The target is a transcriptional regulator, possibly a single domain of it.

Target sequence: MEKQEIKDLLEIIDQQVSSSILGGMHEKYDELEQLGYIEIHKGAVQHSASLTAAGLAHLEELRHHSV

Starting antibody Fv, with VH and VL each numbered sequentially: VH: EVQLVQSGAEVKKPGASVKVSCEASGYTSTLDQDNWVRQATGQGPEWMGWMFSTFGVSGYAQKFQGRVTLTGDTSISTAYMELSSLRSEDTAVYYCARRPFYESRRGRSGLELWGRGTLVTVSS VL: DIVMTQSPSILSASVGDRVTITCRASQTILLKLAWYQQKPAEAPKLLIYKASSLQSGVPSRFSGSGSGTEFTLTISSLQPDDFGIYYCQQDDLNYSNFGQGTKVEIK

Every structure and binding outcome described here was predicted by computation, and nothing was measured.

## Step 1: VH F55V/S104T

The paired change VH F55V/S104T gave a predicted loss. In CDR-H2, F55 had rested against target D8, L9, I12 and M25, whereas the smaller valine reached only L9 and I12. VH position 104, in CDR-H3, made no lasting contact as either residue. The lost aromatic surface was the likelier cause, although the pair did not isolate it. The starting design remained the incumbent.

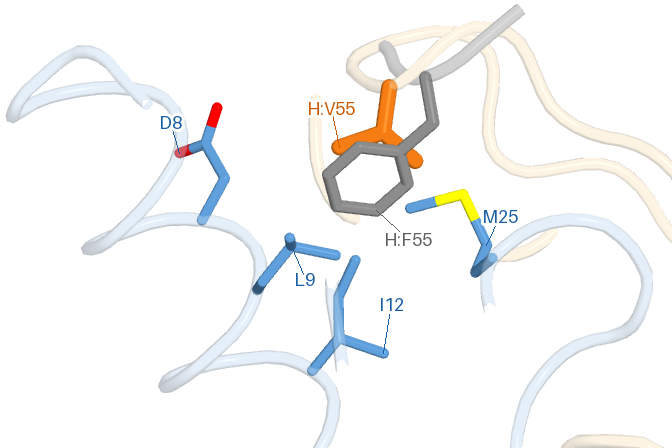
VH F55V beside target D8, L9, I12 and M25, with the old side chain gray, the new one orange and target residues blue. Each close-up shows one of several predicted models, with close polar atoms joined by dashes; the text counts only contacts that most of the models share.

## Step 2: VL K32D

With VL K32D, in CDR-L1, the modelled interaction got weaker. Lysine had hydrogen-bonded to the backbone of target S18, while aspartate bonded to target S19 instead. A carboxylate cannot replace lysine as a hydrogen-bond donor, and the new arrangement apparently did not compensate, even with added contacts from CDR-H3.

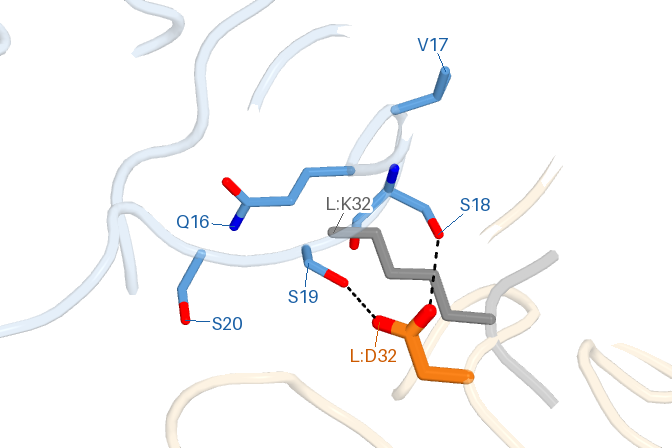
VL K32D with target residues Q16 to S20.

## Step 3: VL D92H/L93K

VL D92H/L93K, in CDR-L3, was expected to reduce affinity sharply. In the incumbent, VL D92 hydrogen-bonded to target S20 and VL L93 lay against target L22. The variant could not be placed reliably on the target, so its contacts were unknown. Losing the acidic hydrogen-bond partner, putting a charge in a nonpolar spot, or both may have been responsible.

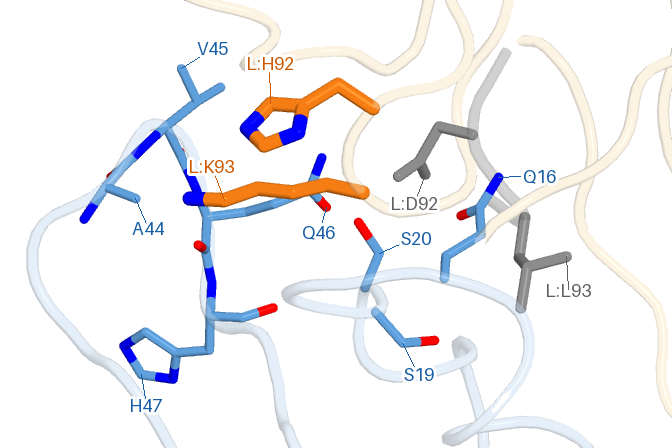
VL D92H/L93K laid onto the earlier design's pose, near target Q16, S19, S20 and V45.

## Step 4: VH F101L

The predicted effect of VH F101L, in CDR-H3, was negative. Leucine kept the ring's contacts with target E11 and Q15 and added target I12, and new hydrogen bonds formed elsewhere in the loop. Meanwhile, VH L31 lost touch with target I12. These contacts did not readily explain the loss.

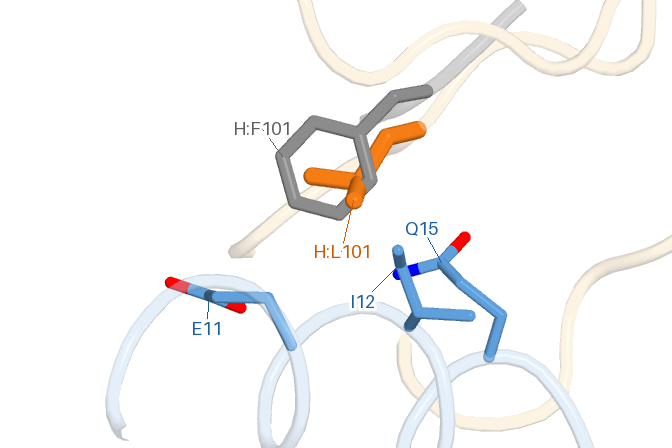
VH F101L with target E11, I12 and Q15.

## Step 5: VH F101R

VH F101R brought a large predicted loss. Arginine formed a salt bridge with target E11, but it gave up the contact with target Q15 and put its positive charge close to target R63. Together with the leucine result, this suggested that the site suited an aromatic ring better than an aliphatic side chain, and a positive one least.

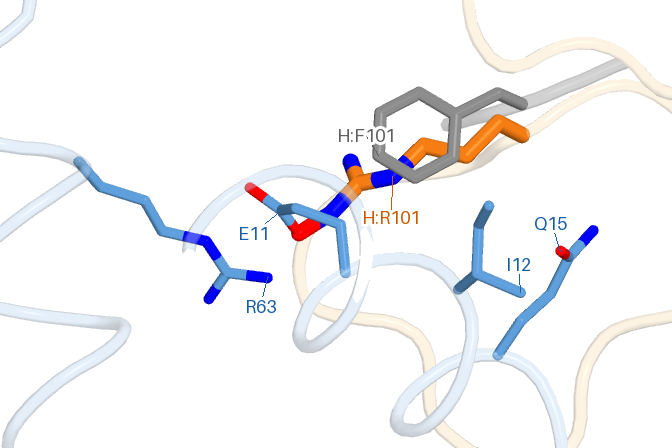
VH F101R among target E11, I12, Q15 and R63.

## Step 6: VH T54H

After VH T54H, in CDR-H2, the modelled interaction became much weaker. Threonine had only grazed target D8, whereas histidine hydrogen-bonded to it, and VH E103 gained a salt bridge with target R63. The contacts did not account for the outcome. The bulkier ring may have been hard to accommodate beside the target helix.

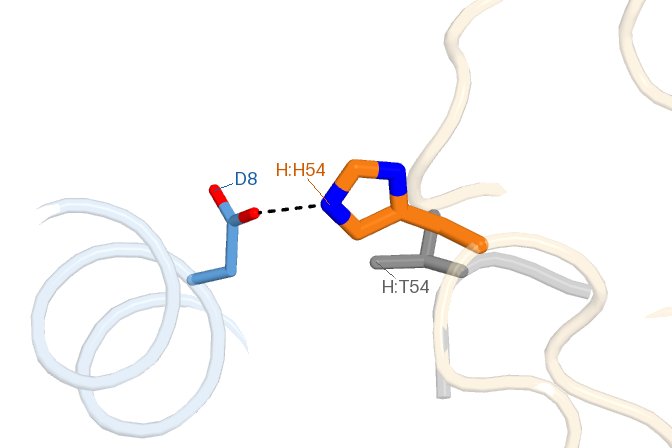
VH T54H next to target D8.

## Step 7: VL T28I/N94F

VL T28I/N94F had a strongly negative predicted effect. VL position 28, in CDR-L1, had no stable contact before or after. In CDR-L3, N94 had hydrogen-bonded to the backbone of target I21 and G23. Phenylalanine, whose side chain cannot make those bonds, lay against target S18, S20, M25 and Y29. The binder shifted, and VH F52 lost target L22. The missing backbone bonds were a plausible cause, though the change was not tested alone.

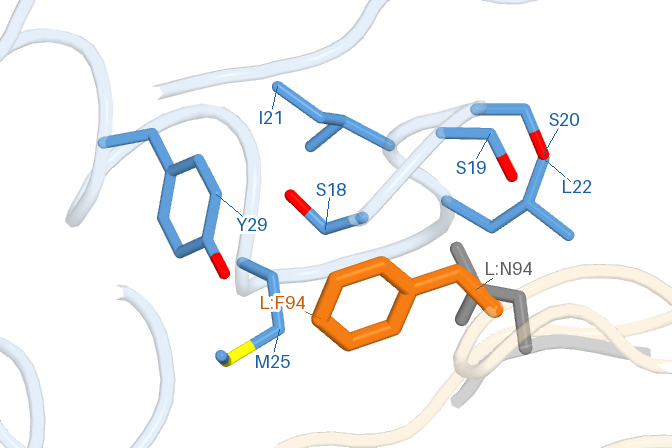
VL N94F with target S18 to L22, M25 and Y29.

## Step 8: VH F55Y and VL D92R

Combining the changes VH F55Y/VL D92R was expected to reduce affinity greatly. No dependable binding arrangement emerged. Tyrosine added a hydroxyl to a ring that had touched nonpolar target L9, I12 and M25, while arginine reversed the charge of a residue that had bonded to target S20. Either could have done the damage.

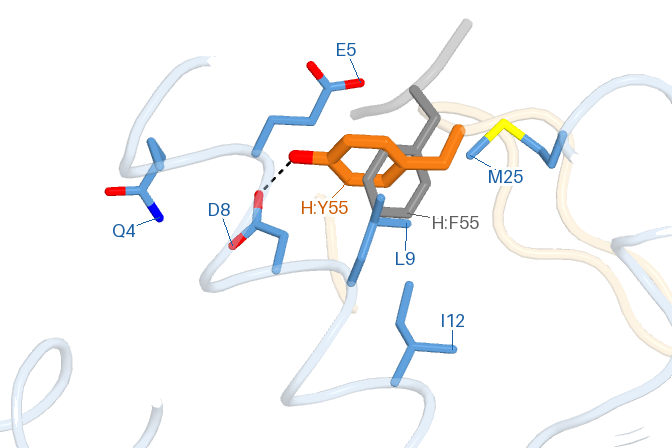
VH F55Y near target E5, D8, L9, I12 and M25.

## Step 9: VH L31R

A large predicted loss followed VH L31R, in CDR-H1. Leucine had nestled against target D8, E11 and I12. Arginine instead made a salt bridge with target D8 while approaching the positive target K7, and VH F101 lost target Q15. As in step 5, pairing a charge with this acidic helix seemed a poor trade for close nonpolar contact.

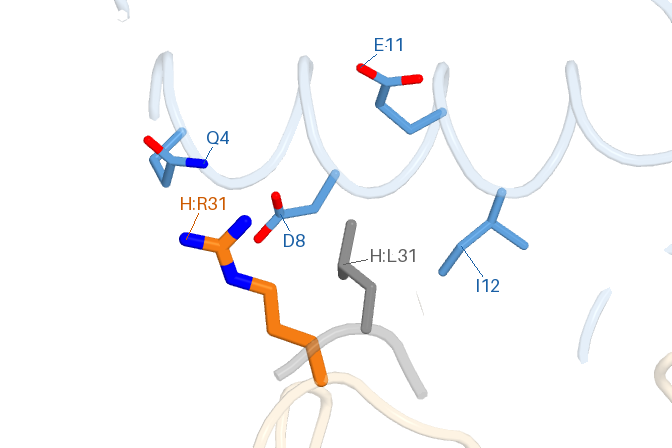
VH L31R with target Q4, D8, E11 and I12.

## Step 10: VH R108K

VH R108K, in CDR-H3, was expected to enhance affinity, and the variant became the incumbent. Arginine had only brushed target Q15, whereas the lysine residue hydrogen-bonded to it through its own backbone. VL K32 also gained contact with target S18, and VL L93 with target Q16. Since the charge was unchanged and the new bond came from the main chain, the benefit may have reflected how the loop settled.

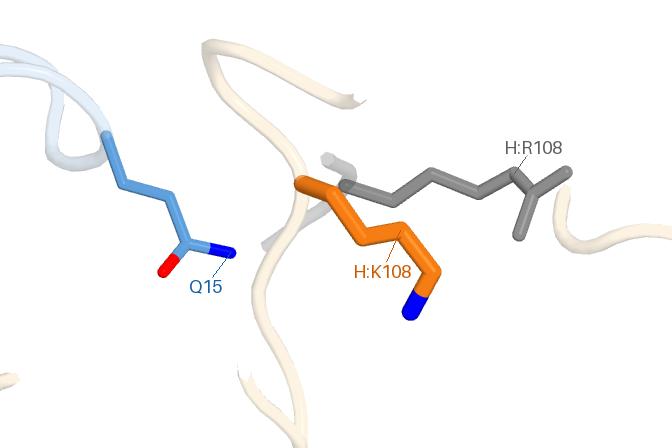
VH R108K beside target Q15.

## Step 11: VL L93S/N94W

Against the new incumbent, VL L93S/N94W made the modelled interaction far weaker. VL L93 had touched target Q16, and VL N94 had bonded to the backbone of target I21 and G23. The variant's placement was too uncertain to yield contacts. The result echoed the earlier aromatic replacement of VL N94, but shrinking the neighboring leucine could also have explained it.

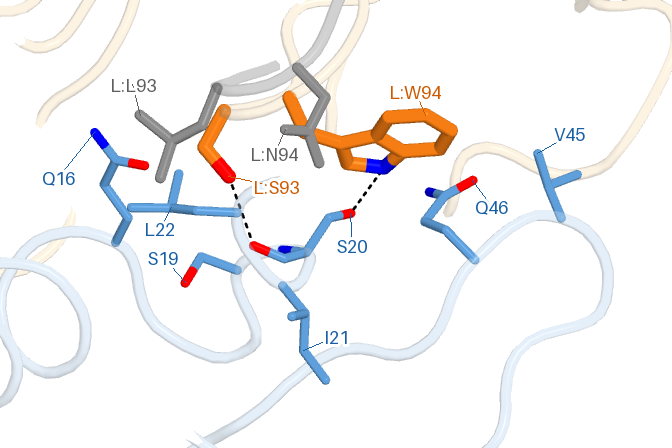
VL L93S/N94W with target Q16, S19 to L22, V45 and Q46.

## Step 12: VH D32H/T54V

The predicted effect of VH D32H/T54V was positive, and both changes joined VH R108K in the incumbent. VH position 32, in CDR-H1, had no persistent contact in either form. VH T54 had by now rested against target D8, which valine touched only lightly.

The clearer differences lay elsewhere. VH W50 gained target G23, VH V57 gained target G24, and VH F101 traded target E11 for I12. VH E103 no longer sat near the like-charged target E11, and VL Q27 lost target V45. The benefit therefore looked indirect, and neither change could be credited alone.

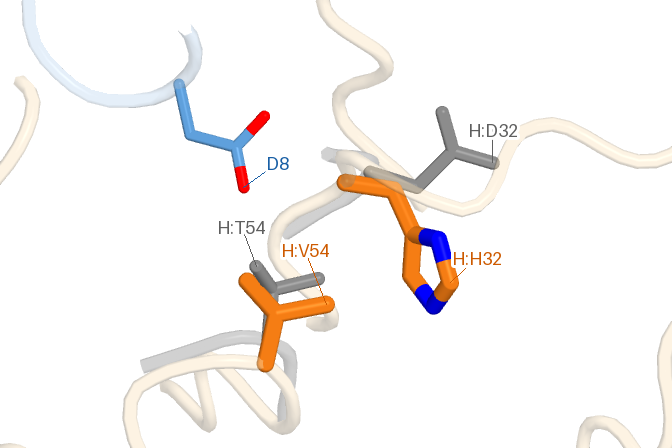
VH D32H/T54V with target D8.

## Step 13: VL L93S

On its own, VL L93S produced a large predicted loss. In the updated incumbent, leucine fitted against target I12, S20 and L22. Serine replaced those contacts with a hydrogen bond to the backbone of target S20, and VH V57 lost target G24. A small polar residue probably left the space between the target's nonpolar side chains underfilled.

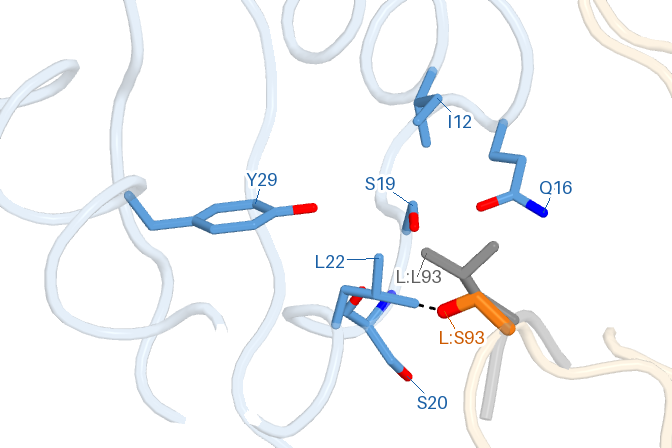
VL L93S among target I12, Q16, S20, L22 and Y29.

## Step 14: VH F55P and VL L93N

The modelled interaction weakened markedly with VH F55P/VL L93N. VH F55 had spanned target E5, D8, L9, I12, L22 and M25, of which proline retained only M25. VL N93 kept target I12 and hydrogen-bonded to target S19, but lost target S20 and L22. Both changes removed nonpolar contact from the same region, and their shares of the loss could not be separated.

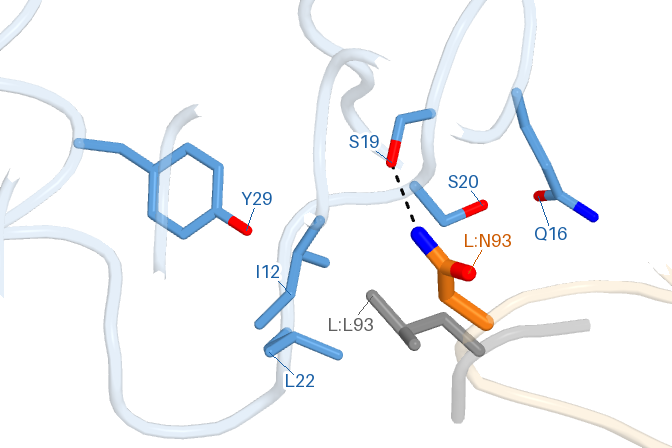
VL L93N with target I12, S19, S20 and L22.

## Step 15: VL L93F

VL L93F was expected to reduce affinity, though less severely than serine. The ring touched target I12 and Q16 but not target S20 or L22. Elsewhere, the backbone bond from VH P100 to target Q15 and the salt bridge from VH E103 to target R63 disappeared. Nonpolar character alone seemed insufficient here, with leucine's size and branched shape also mattering.

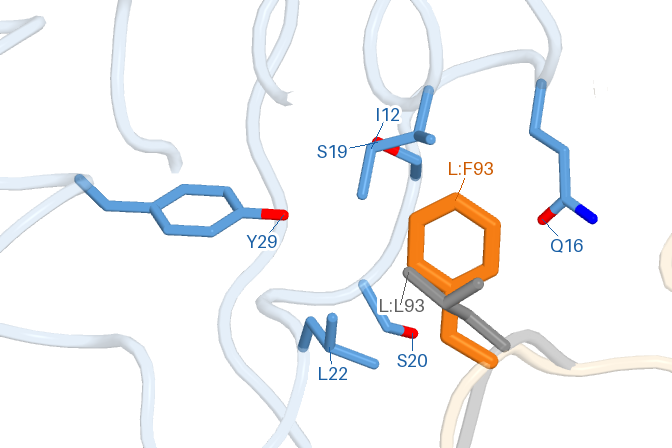
VL L93F near target I12, Q16, S20 and L22.

## Step 16: VH E103Y

VH E103Y, in CDR-H3, left predicted affinity essentially unchanged, and the incumbent was kept. Glutamate had formed a salt bridge with target R63 while sitting near the negative target E60. Tyrosine gave up both and just skimmed target Q15. The lost attraction and the relieved repulsion may have roughly cancelled.

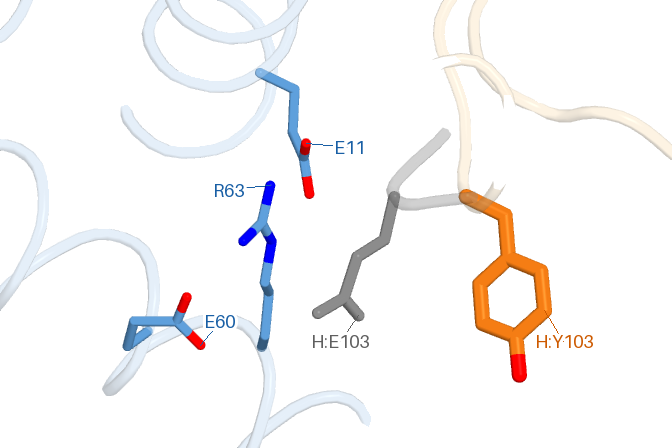
VH E103Y with target E11, E60 and R63.

## Step 17: VH F55A

For VH F55A, the predicted effect was strongly negative. Alanine kept only target M25 from the ring's broad footprint, losing target E5, D8, L9, I12 and L22, and VH V57 lost target G24. This single change supported what the valine and proline variants had suggested: the position seemed to need a large side chain reaching both helix and loop.

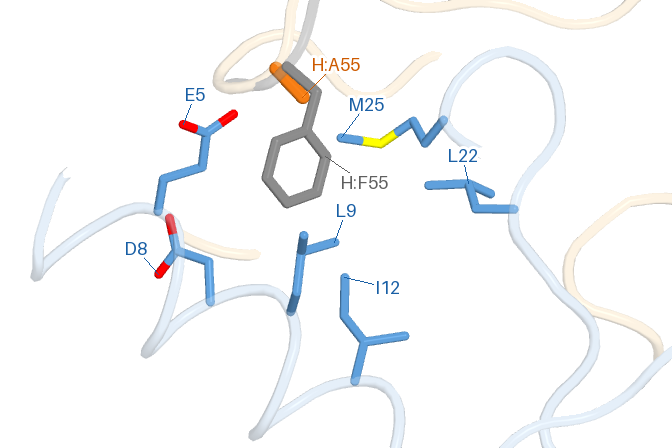
VH F55A among target E5, D8, L9, I12, L22 and M25.

## The resulting design

The best design was the incumbent from step 12, which carried VH D32H/T54V/R108K and an unchanged VL. It showed a predicted gain over the start, and its interface was modelled with confidence.

Final sequences: VH: EVQLVQSGAEVKKPGASVKVSCEASGYTSTLHQDNWVRQATGQGPEWMGWMFSVFGVSGYAQKFQGRVTLTGDTSISTAYMELSSLRSEDTAVYYCARRPFYESRRGKSGLELWGRGTLVTVSS VL: DIVMTQSPSILSASVGDRVTITCRASQTILLKLAWYQQKPAEAPKLLIYKASSLQSGVPSRFSGSGSGTEFTLTISSLQPDDFGIYYCQQDDLNYSNFGQGTKVEIK

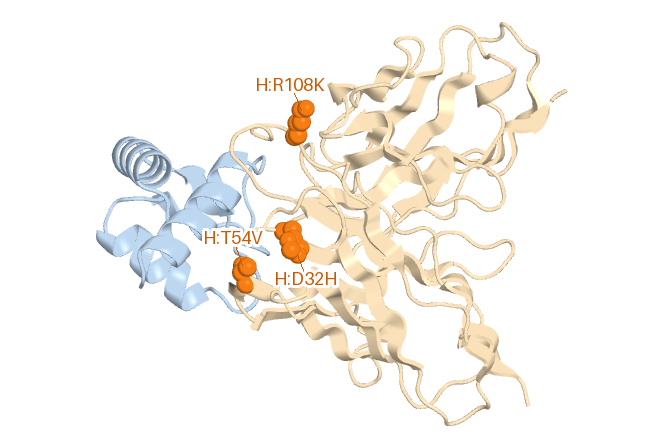
The whole final complex, with the target pale blue, the binder pale orange and the side chains that differ from the start as orange spheres.

## What this target wants from a binder

The predictions favored nonpolar coverage of target I12, L22 and M25. That meant keeping phenylalanine at VH 55 and VH 101 and leucine at VH 31 and VL 93, where every single replacement tried gave a predicted loss. VH W50, F52 and V57 lined the same region but were never varied.

Along the target loop from S18 to G23, the models preferred the existing hydrogen-bonding side chains: lysine at VL 32, aspartate at VL 92 and asparagine at VL 94. The evidence for the last two came only from paired changes. Predicted gains arose at positions with little direct contact, through lysine at VH 108 and through histidine at VH 32 together with valine at VH 54. In the final model, the backbone of VH P100 and Y102 bonded to target Q15, while VH 103 had tolerated tyrosine.

The predictions argued against shrinking the central nonpolar residues, placing arginine at VH 31 or 101, and introducing rings at VH 54, VL 93 or, less certainly, VL 94. A new salt bridge or hydrogen bond did not raise predicted affinity when it came at the cost of a well-fitted nonpolar side chain.